The target is a protein containing a PD-(D/E)XK endonuclease-like domain, from a Methanomicrobiales archaeon.

Its sequence: MQRVKQEFCELPFVITFNGKRVTGKIDRLCERGDGTWMVIDYKSEGVVPEEYALVAETYAVSMGIYVEAARQILPGKTVEGWLYFTETGEFWNAGT

Our starting design, an 83-residue helical minibinder: GRKFSKEEAEDALARFTEFMQEYGSSPGAGQLYIRFARLLRSLDVEQTFRTLEKAVREILGGDEAMMQKMLEFLRELLEEIEQ

Predicted starting complex, target first:
Amino acid sequence: MQRVKQEFCELPFVITFNGKRVTGKIDRLCERGDGTWMVIDYKSEGVVPEEYALVAETYAVSMGIYVEAARQILPGKTVEGWLYFTETGEFWNAGT
Amino acid sequence: GRKFSKEEAEDALARFTEFMQEYGSSPGAGQLYIRFARLLRSLDVEQTFRTLEKAVREILGGDEAMMQKMLEFLRELLEEIEQ
Repeated sequence: MQRVKQEFCELPFVITFNGKRVTGKIDRLCERGDGTWMVIDYKSEGVVPEEYALVAETYAVSMGIYVEAARQILPGKTVEGWLYFTETGEFWNAGT
Repeated sequence: GRKFSKEEAEDALARFTEFMQEYGSSPGAGQLYIRFARLLRSLDVEQTFRTLEKAVREILGGDEAMMQKMLEFLRELLEEIEQ
């Protein structure tokens, strides 16, 4: 992962998503050196690597909301969703 | 000083997000959203807008047109909240 230019933690948002007002908080929003923004959601459970894809699938709807919120706050920027598994220190690209 | 109610804070963030959709491609505008979100949790209404106005002039002072748009937006938002 490239060095972070900016990062913001626990960022509250209120957006319209699928015609409804949705509120929430993004765990971490980071701008990389190449200008890509990362929405990072921390998973602190005892998840083993063989389960990463299933966990990503389980939280895909929530990640989609967080990425959309970041896109509305940062129009015109490239935004990626990532899980960070805190027990192993591994990042997983959850897509957009 | 008077703090934001939960509803006022949520409405203000929604309004700021809408402003960002229209004008947010300007450098520094996203940084101002983030500052607002942080300030409204810690300061009263008057102090939040006073502090944010100062930040707008500091961050957008090199873009007079965008700075004035943001200041106008903030004044309109404050008037709505104080009604």

The site on the target spans strand residues Phe8 to Val14, Arg21, Thr23 and Lys25, the helical Gln72, and the loop from Ile73 to Pro75. Every structure and effect here is a computed prediction, untested by experiment. Each step makes substitutions in the best binder so far, which we call the baseline.

## Positions 38 and 72

Neither Arg38 in the binder's second helix nor Glu72 in its fourth holds a steady target contact. Do glutamine in place of Arg38 and aspartate in place of Glu72 make this binder stickier?

No, it is predicted to be about equally sticky, and the baseline stays. Gln38 grazes target Phe8, while binder Met20 meets target Pro75 and binder Arg41 hydrogen-bonds to the backbone of target Glu10. Extra contacts need not mean progress.

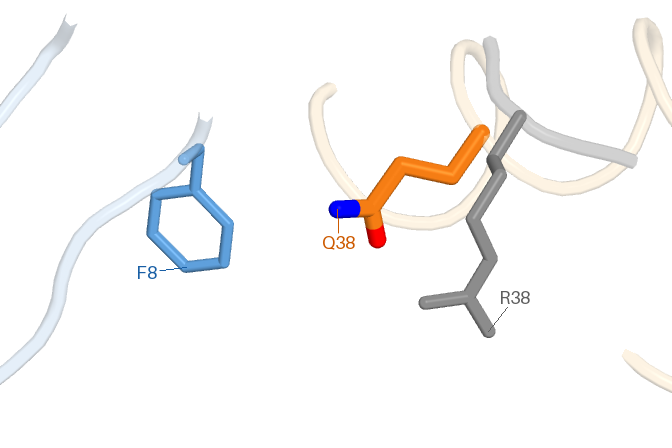
Glutamine (orange) in place of Arg38 (gray), with target Phe8 (blue). In every panel, a dashed line is a polar contact in that particular model; some don't hold up in repeat predictions, and the text doesn't count them.

## Positions 10, 13 and 21

Along the binder's first helix, Glu10 rests on target Val14, Leu13 on target Pro12 and Val14, and Gln21 on target Gln72. So, asparagine in place of Glu10, alanine in place of Leu13 and methionine in place of Gln21: good idea or bad for binding?

Bad idea; predicted binding drops sharply. No reliable bound arrangement emerges. Losing leucine's nonpolar bulk may matter, but we cannot separate the substitutions.

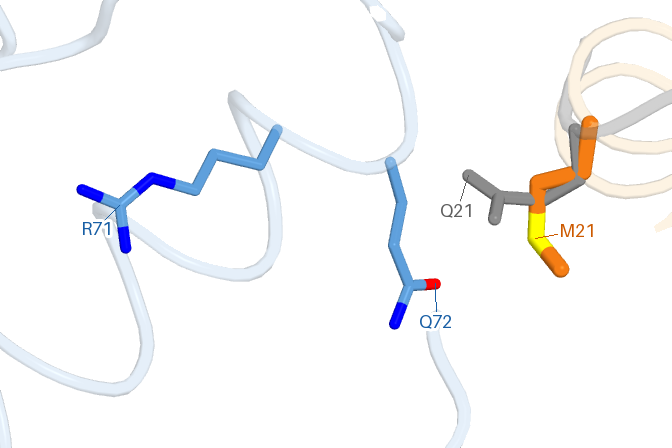
Methionine in place of Gln21, laid onto the earlier design's pose, with target Arg71 and Gln72.

## Position 38

Binder Arg38 still lacks a steady partner. Would histidine in place of Arg38 make binding worse or better?

Better, by prediction, and His38 enters the baseline. It lightly brushes target Phe8, Cys9, Glu10 and Leu11. A compact ring may sit against this strand more readily than flexible arginine or glutamine, though such faint contacts explain little.

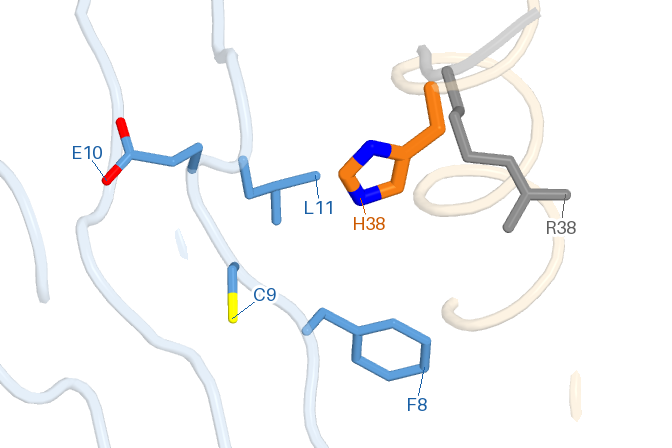
Histidine in place of Arg38, with target Phe8 through Leu11.

## Positions 21, 34 and 37

Binder Gln21 touches target Gln72, Ile34 lies against target Phe8 and Leu11, and Ala37 against target Pro12. Could you tell me whether lysine in place of Gln21, valine in place of Ile34 and leucine in place of Ala37 are likely to hurt the interaction?

Yes, they are predicted to hurt it badly. The binder can no longer be placed with confidence. Perhaps leucine crowds the target's proline while valine leaves a gap, but lysine could also contribute.

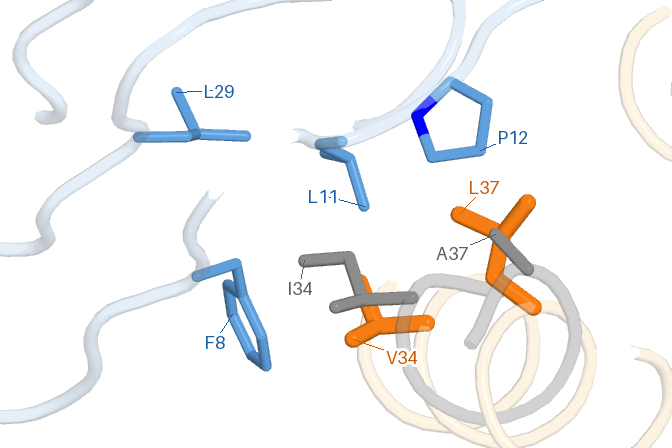
Valine in place of Ile34 and leucine in place of Ala37, with target Phe8, Leu11, Pro12 and Leu29.

## Positions 20 and 30

Binder Met20 only skims target Gln72, Ile73 and Pro75, and Gly30 skims target Ile73 and Leu74. Do valine in place of Met20 and serine in place of Gly30 make the binder stickier?

Yes, stickier as modelled, and both carry forward. Val20 settles against target Ile73 and Pro75, Ser30 hydrogen-bonds to the backbone of target Ile73, and binder Glu10 reaches target Thr23. Compact valine plausibly suits the loop's nonpolar side chains, and serine's hydroxyl its backbone; either could supply the gain.

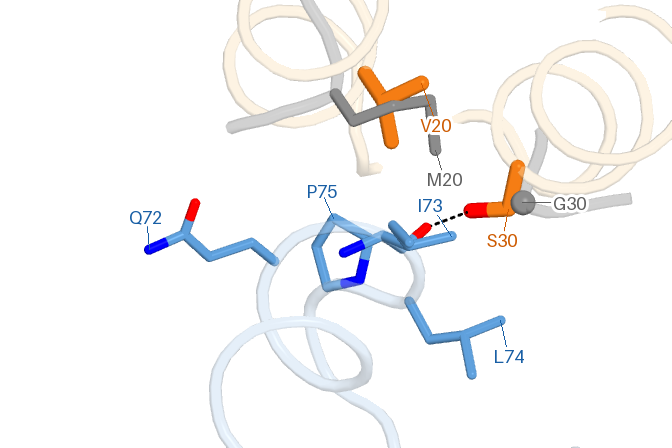
Valine in place of Met20 and serine in place of Gly30, with target Gln72 through Pro75.

## Positions 17 and 72

Binder Thr17 now just grazes target Val14 and Gln72, while Glu72 has no steady partner. Leucine in place of Thr17 and aspartate in place of Glu72: good idea or bad?

Bad idea; computed binding drops. Leu17 meets target Ile15, Gln72 and Ile73, and binder Gln21 bonds to the backbone of target Gln72. Target Ile73 gains binder Ile34 but loses Val20. These contacts do not clearly explain the decline.

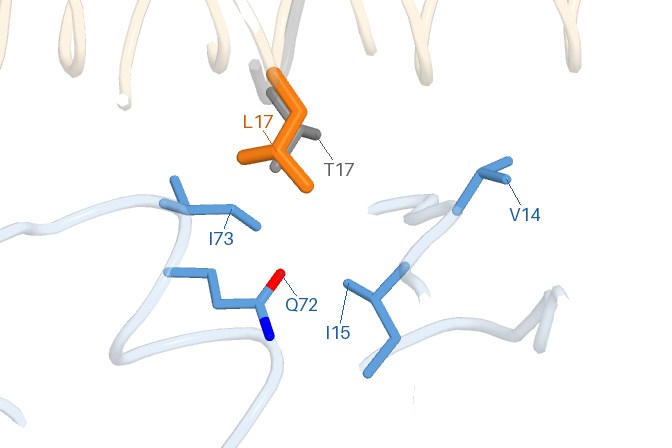
Leucine in place of Thr17, with target Val14, Ile15, Gln72 and Ile73.

## Positions 20 and 41

Binder Val20 sits against target Ile73 and Pro75, and Arg41 hydrogen-bonds to the backbone of target Glu10. Would arginine in place of Val20 and glutamate in place of Arg41 make binding worse or better?

Far worse, the prediction says. Arg20 bonds to the backbone of target Ile73 and touches Pro75, and Glu41 forms a salt bridge with target Lys25. Binder His38 loses a hydrogen bond it has in the baseline, to the backbone of target Cys9. Charge beside the nonpolar loop may be costly, although this step isolates neither substitution.

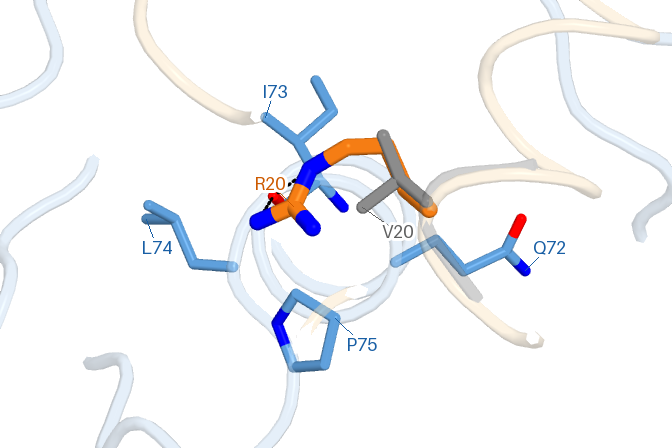
Arginine in place of Val20, with target Gln72 through Pro75.

## Position 41

Consider that bond from binder Arg41 to the backbone of target Glu10. Can you say whether isoleucine in place of Arg41 is likely to hurt?

No, the modelled interaction stays about the same, and we keep the baseline. Ile41 makes only glancing contact with target Pro12, which suggests that arginine's hydrogen bond is worth little overall.

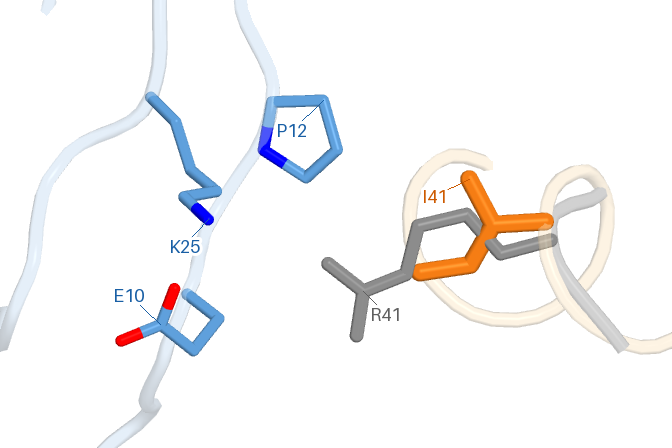
Isoleucine in place of Arg41, with target Glu10, Pro12 and Lys25.

## Positions 24, 41 and 47

Gly24, in a binder loop, brushes target Pro75; Arg41 keeps its backbone bond; and Gln47, in the third helix, has no lasting target contact. Do proline in place of Gly24, glutamate in place of Arg41 and glutamate in place of Gln47 make the binder stickier?

Yes, it is expected to be stickier, and all three join the baseline. Pro24 nestles against target Pro75, while Glu41 lies on target Pro12 and forms a salt bridge with Lys25. Glu47 finds no steady partner. Binder Thr17 settles on target Gln72, and Val20 loses target Ile73. A stiffer loop and complementary charge are both plausible causes.

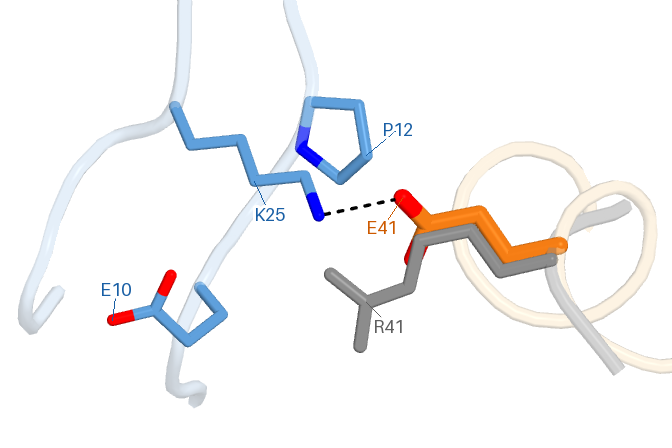
Glutamate in place of Arg41, with target Glu10, Pro12 and Lys25.

## Positions 20, 29 and 38

Binder Val20 touches target Pro75, Ala29 has no stable contact, and His38 bonds to the backbone of target Cys9. Methionine in place of Val20, leucine in place of Ala29 and arginine in place of His38: good idea or bad?

Bad idea; predicted affinity falls. Met20 touches target Ile73 and Pro75, and Leu29 remains unengaged. Arg38 bonds to the target backbone at Cys9 and Glu10, as Gln21 does at target Gln72. But binder Pro24 loses target Pro75 and Glu41 loses target Pro12, and that packing may outweigh the added bonds.

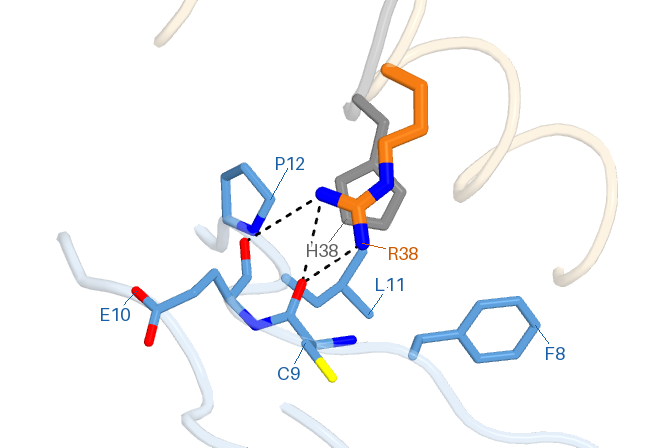
Arginine in place of His38, with target Phe8 through Pro12.

## Positions 10, 20 and 41

Binder Glu10 rests on target Val14 and Thr23, Val20 on target Pro75, and Glu41 engages target Pro12 and Lys25. Would lysine in place of Glu10, isoleucine in place of Val20 and lysine in place of Glu41 make binding worse or better?

Much worse, as computed. Lys10 keeps the same partners and Ile20 adds target Ile73. Lys41 bonds to the backbone of target Glu10, but the salt bridge goes, as does binder His38's bond. Lost charge pairing may contribute, though earlier baselines manage with positive arginine here.

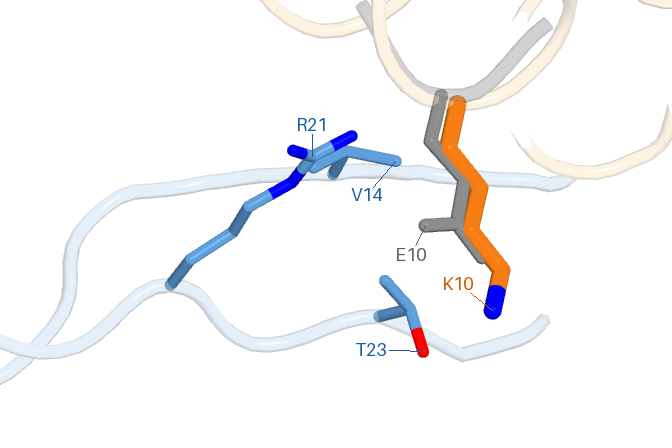
Lysine in place of binder Glu10, with target Val14, Arg21 and Thr23.

## Positions 30, 33 and 34

Binder Ser30 bonds to the backbone of target Ile73. Tyr33 touches that residue and bonds to the backbone of target Pro12, while Ile34 covers target Phe8 and Leu11. Could you tell me whether isoleucine in place of Ser30, tryptophan in place of Tyr33 and tyrosine in place of Ile34 are likely to hurt?

Yes, the predicted damage is large. Ile30 trades the hydrogen bond for contact with target Phe8, Leu29, Ile73 and Leu74. Trp33 and Tyr34 retain the old partners, with Trp33 adding target Leu11 and Phe13. Elsewhere, binder Ala14 and Glu41 lose packing and His38 switches backbone partners, so the combined bulk may be shifting the helices.

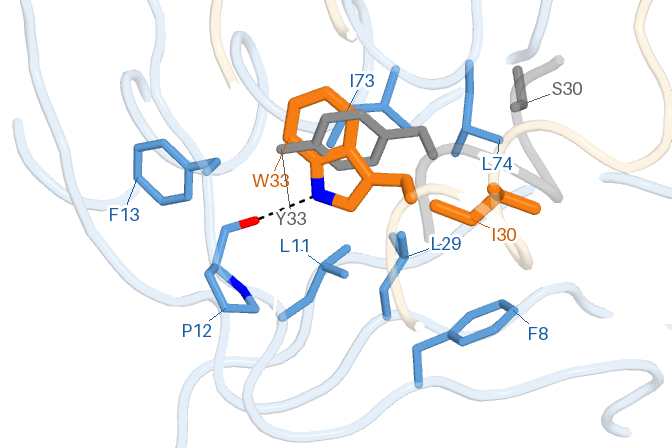
Tryptophan in place of Tyr33 and isoleucine in place of Ser30, with target residues including Phe8, Pro12, Phe13 and Ile73.

## Position 20

Binder Val20 leans on target Pro75. Does arginine in place of Val20, by itself, make the binder stickier?

No, it is predicted to be far less sticky. Arg20 keeps target Pro75 and bonds to the backbone of Ile73. Binder Thr17 and Gln21 also gain backbone bonds, while Glu41 slips off target Pro12. Here the blame is arginine's, probably because drawing a long, charged side chain out of water beside a nonpolar loop costs more than the bonds repay.

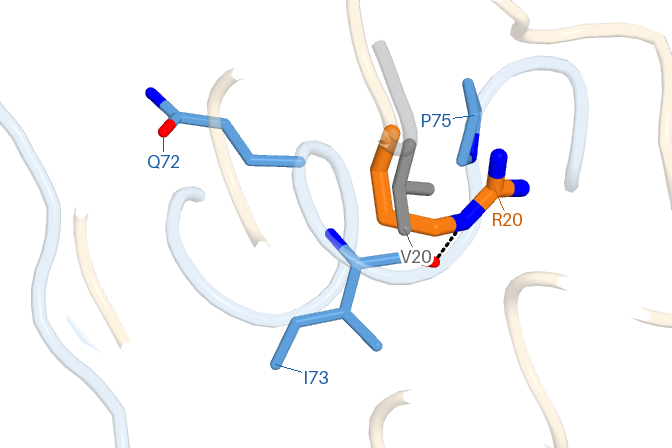
Arginine in place of Val20, with target Gln72, Ile73 and Pro75.

## Positions 8 and 20

Binder Glu8 has no steady target partner, and Val20 again starts against target Pro75. Aspartate in place of Glu8 with arginine in place of Val20: good idea or bad?

Bad idea; modelled binding drops, though less steeply than with arginine alone. The contacts change just as in the previous step, and Asp8 stays unengaged, leaving the milder loss unexplained.

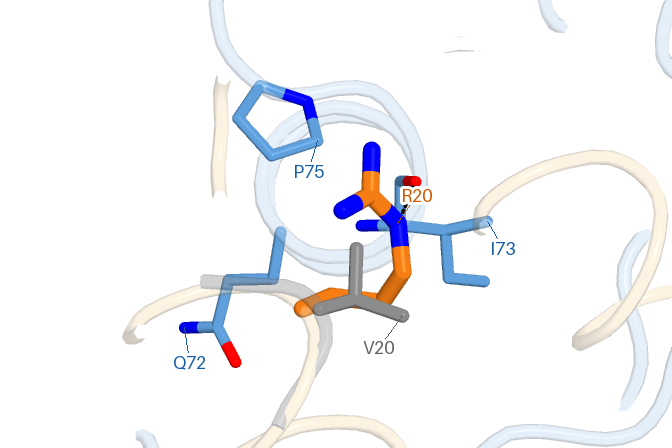
Arginine in place of Val20, beside target Gln72, Ile73 and Pro75.

## Positions 13, 30 and 41

Binder Leu13 covers target Pro12 and Val14, Ser30 bonds to target Ile73, and Glu41 engages target Pro12 and Lys25. Would methionine in place of Leu13, proline in place of Ser30 and aspartate in place of Glu41 make binding worse or better?

Far worse, by prediction. Met13 retains only target Val14, Pro30 touches target Leu74 without serine's bond, and Asp41 holds nothing steadily, perhaps being too short to reach target Lys25. Despite some new contacts elsewhere, binder Glu10 and Ala14 lose target Val14, and Tyr33 loses its hydrogen bond.

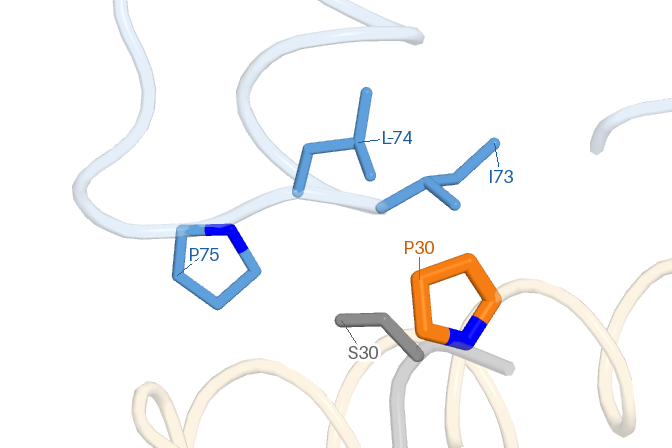
Proline in place of Ser30, with target Ile73, Leu74 and Pro75.

## Positions 17, 21 and 30

Binder Thr17 and Gln21 both touch target Gln72, beside Ser30's bond to target Ile73. Can you say whether serine in place of Thr17, phenylalanine in place of Gln21 and isoleucine in place of Ser30 are likely to hurt?

Yes, they are expected to hurt severely, and no trustworthy pose remains. Losing Ser30's hydroxyl is a recurring suspect, though other substitutions accompany it each time.

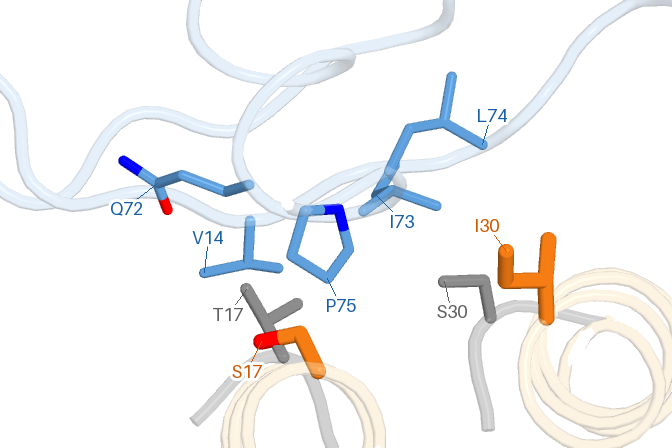
Isoleucine in place of Ser30 and serine in place of Thr17, with target Val14 and Gln72 through Pro75.

## Position 17

Binder Thr17 rests on target Gln72. Does leucine in place of Thr17, alone, make the binder stickier?

No, about equally sticky as computed, so threonine stays. Leu17 reaches target Ile15, Gln72 and Ile73, and binder Ile34 gains target Ile73. There seems to be room for leucine in this baseline, but no clear reward.

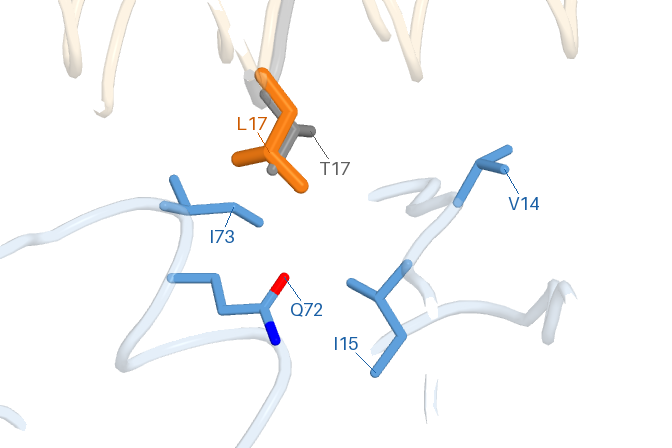
Leucine in place of Thr17, beside target Val14, Ile15, Gln72 and Ile73.

## Positions 24, 30 and 82

Binder Pro24 lies against target Pro75, Ser30 bonds to target Ile73, and Glu82, in the fourth helix, has no regular contact. Glycine in place of Pro24, alanine in place of Ser30 and glutamine in place of Glu82: good idea or bad?

Bad idea; predicted binding drops. Gly24 merely brushes target Pro75, Ala30 skims target Ile73 and Leu74, and Gln82 stays unengaged. Although binder Val20 regains target Ile73, a looser hold on this loop is the likely cost.

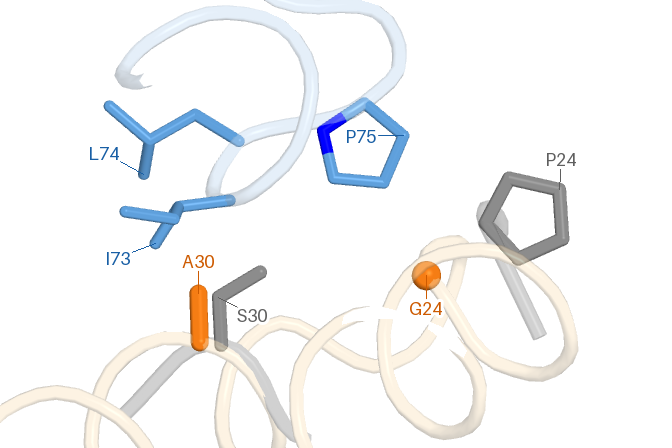
Alanine in place of Ser30 and glycine in place of Pro24, with target Ile73, Leu74 and Pro75.

## What does this target want?

The best design, predicted to be far better than the start, is the baseline carrying Val20, Pro24, Ser30, His38, Glu41 and Glu47. Its interface is modelled with confidence.

Its sequence: GRKFSKEEAEDALARFTEFVQEYPSSPGASQLYIRFAHLLESLDVEETFRTLEKAVREILGGDEAMMQKMLEFLRELLEEIEQ

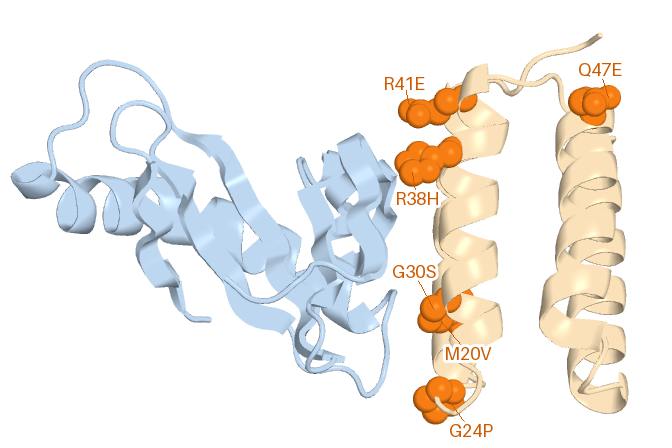
The whole final complex, with the target pale blue, the binder pale orange and side chains that differ from the start as orange spheres.

Along the target's strands, the predictions favor closely fitted nonpolar side chains: binder Leu13, Ala14, Ile34 and Ala37 over target Phe8, Leu11, Pro12 and Val14, with binder Glu10 lying on target Val14 and Thr23. Binder Tyr33 and His38 offer rings that hydrogen-bond to the target backbone, while acidic Asp11 and Glu41 pair with target Arg21 and Lys25.

At the target's loop, they favor compact binder residues: nonpolar Val20 and Pro24 against target Pro75, and Ser30's hydroxyl at the backbone of target Ile73. Binder Thr17 and Gln21 cover target Gln72 nearby. Only His38's benefit is isolated; the other gains come in groups.

The predictions argue most directly against arginine at binder position 20. Less certainly, they warn against crowding the second helix, trimming Leu13 or giving up Ser30. On this surface they favor fit and suitable chemistry over simply adding contacts.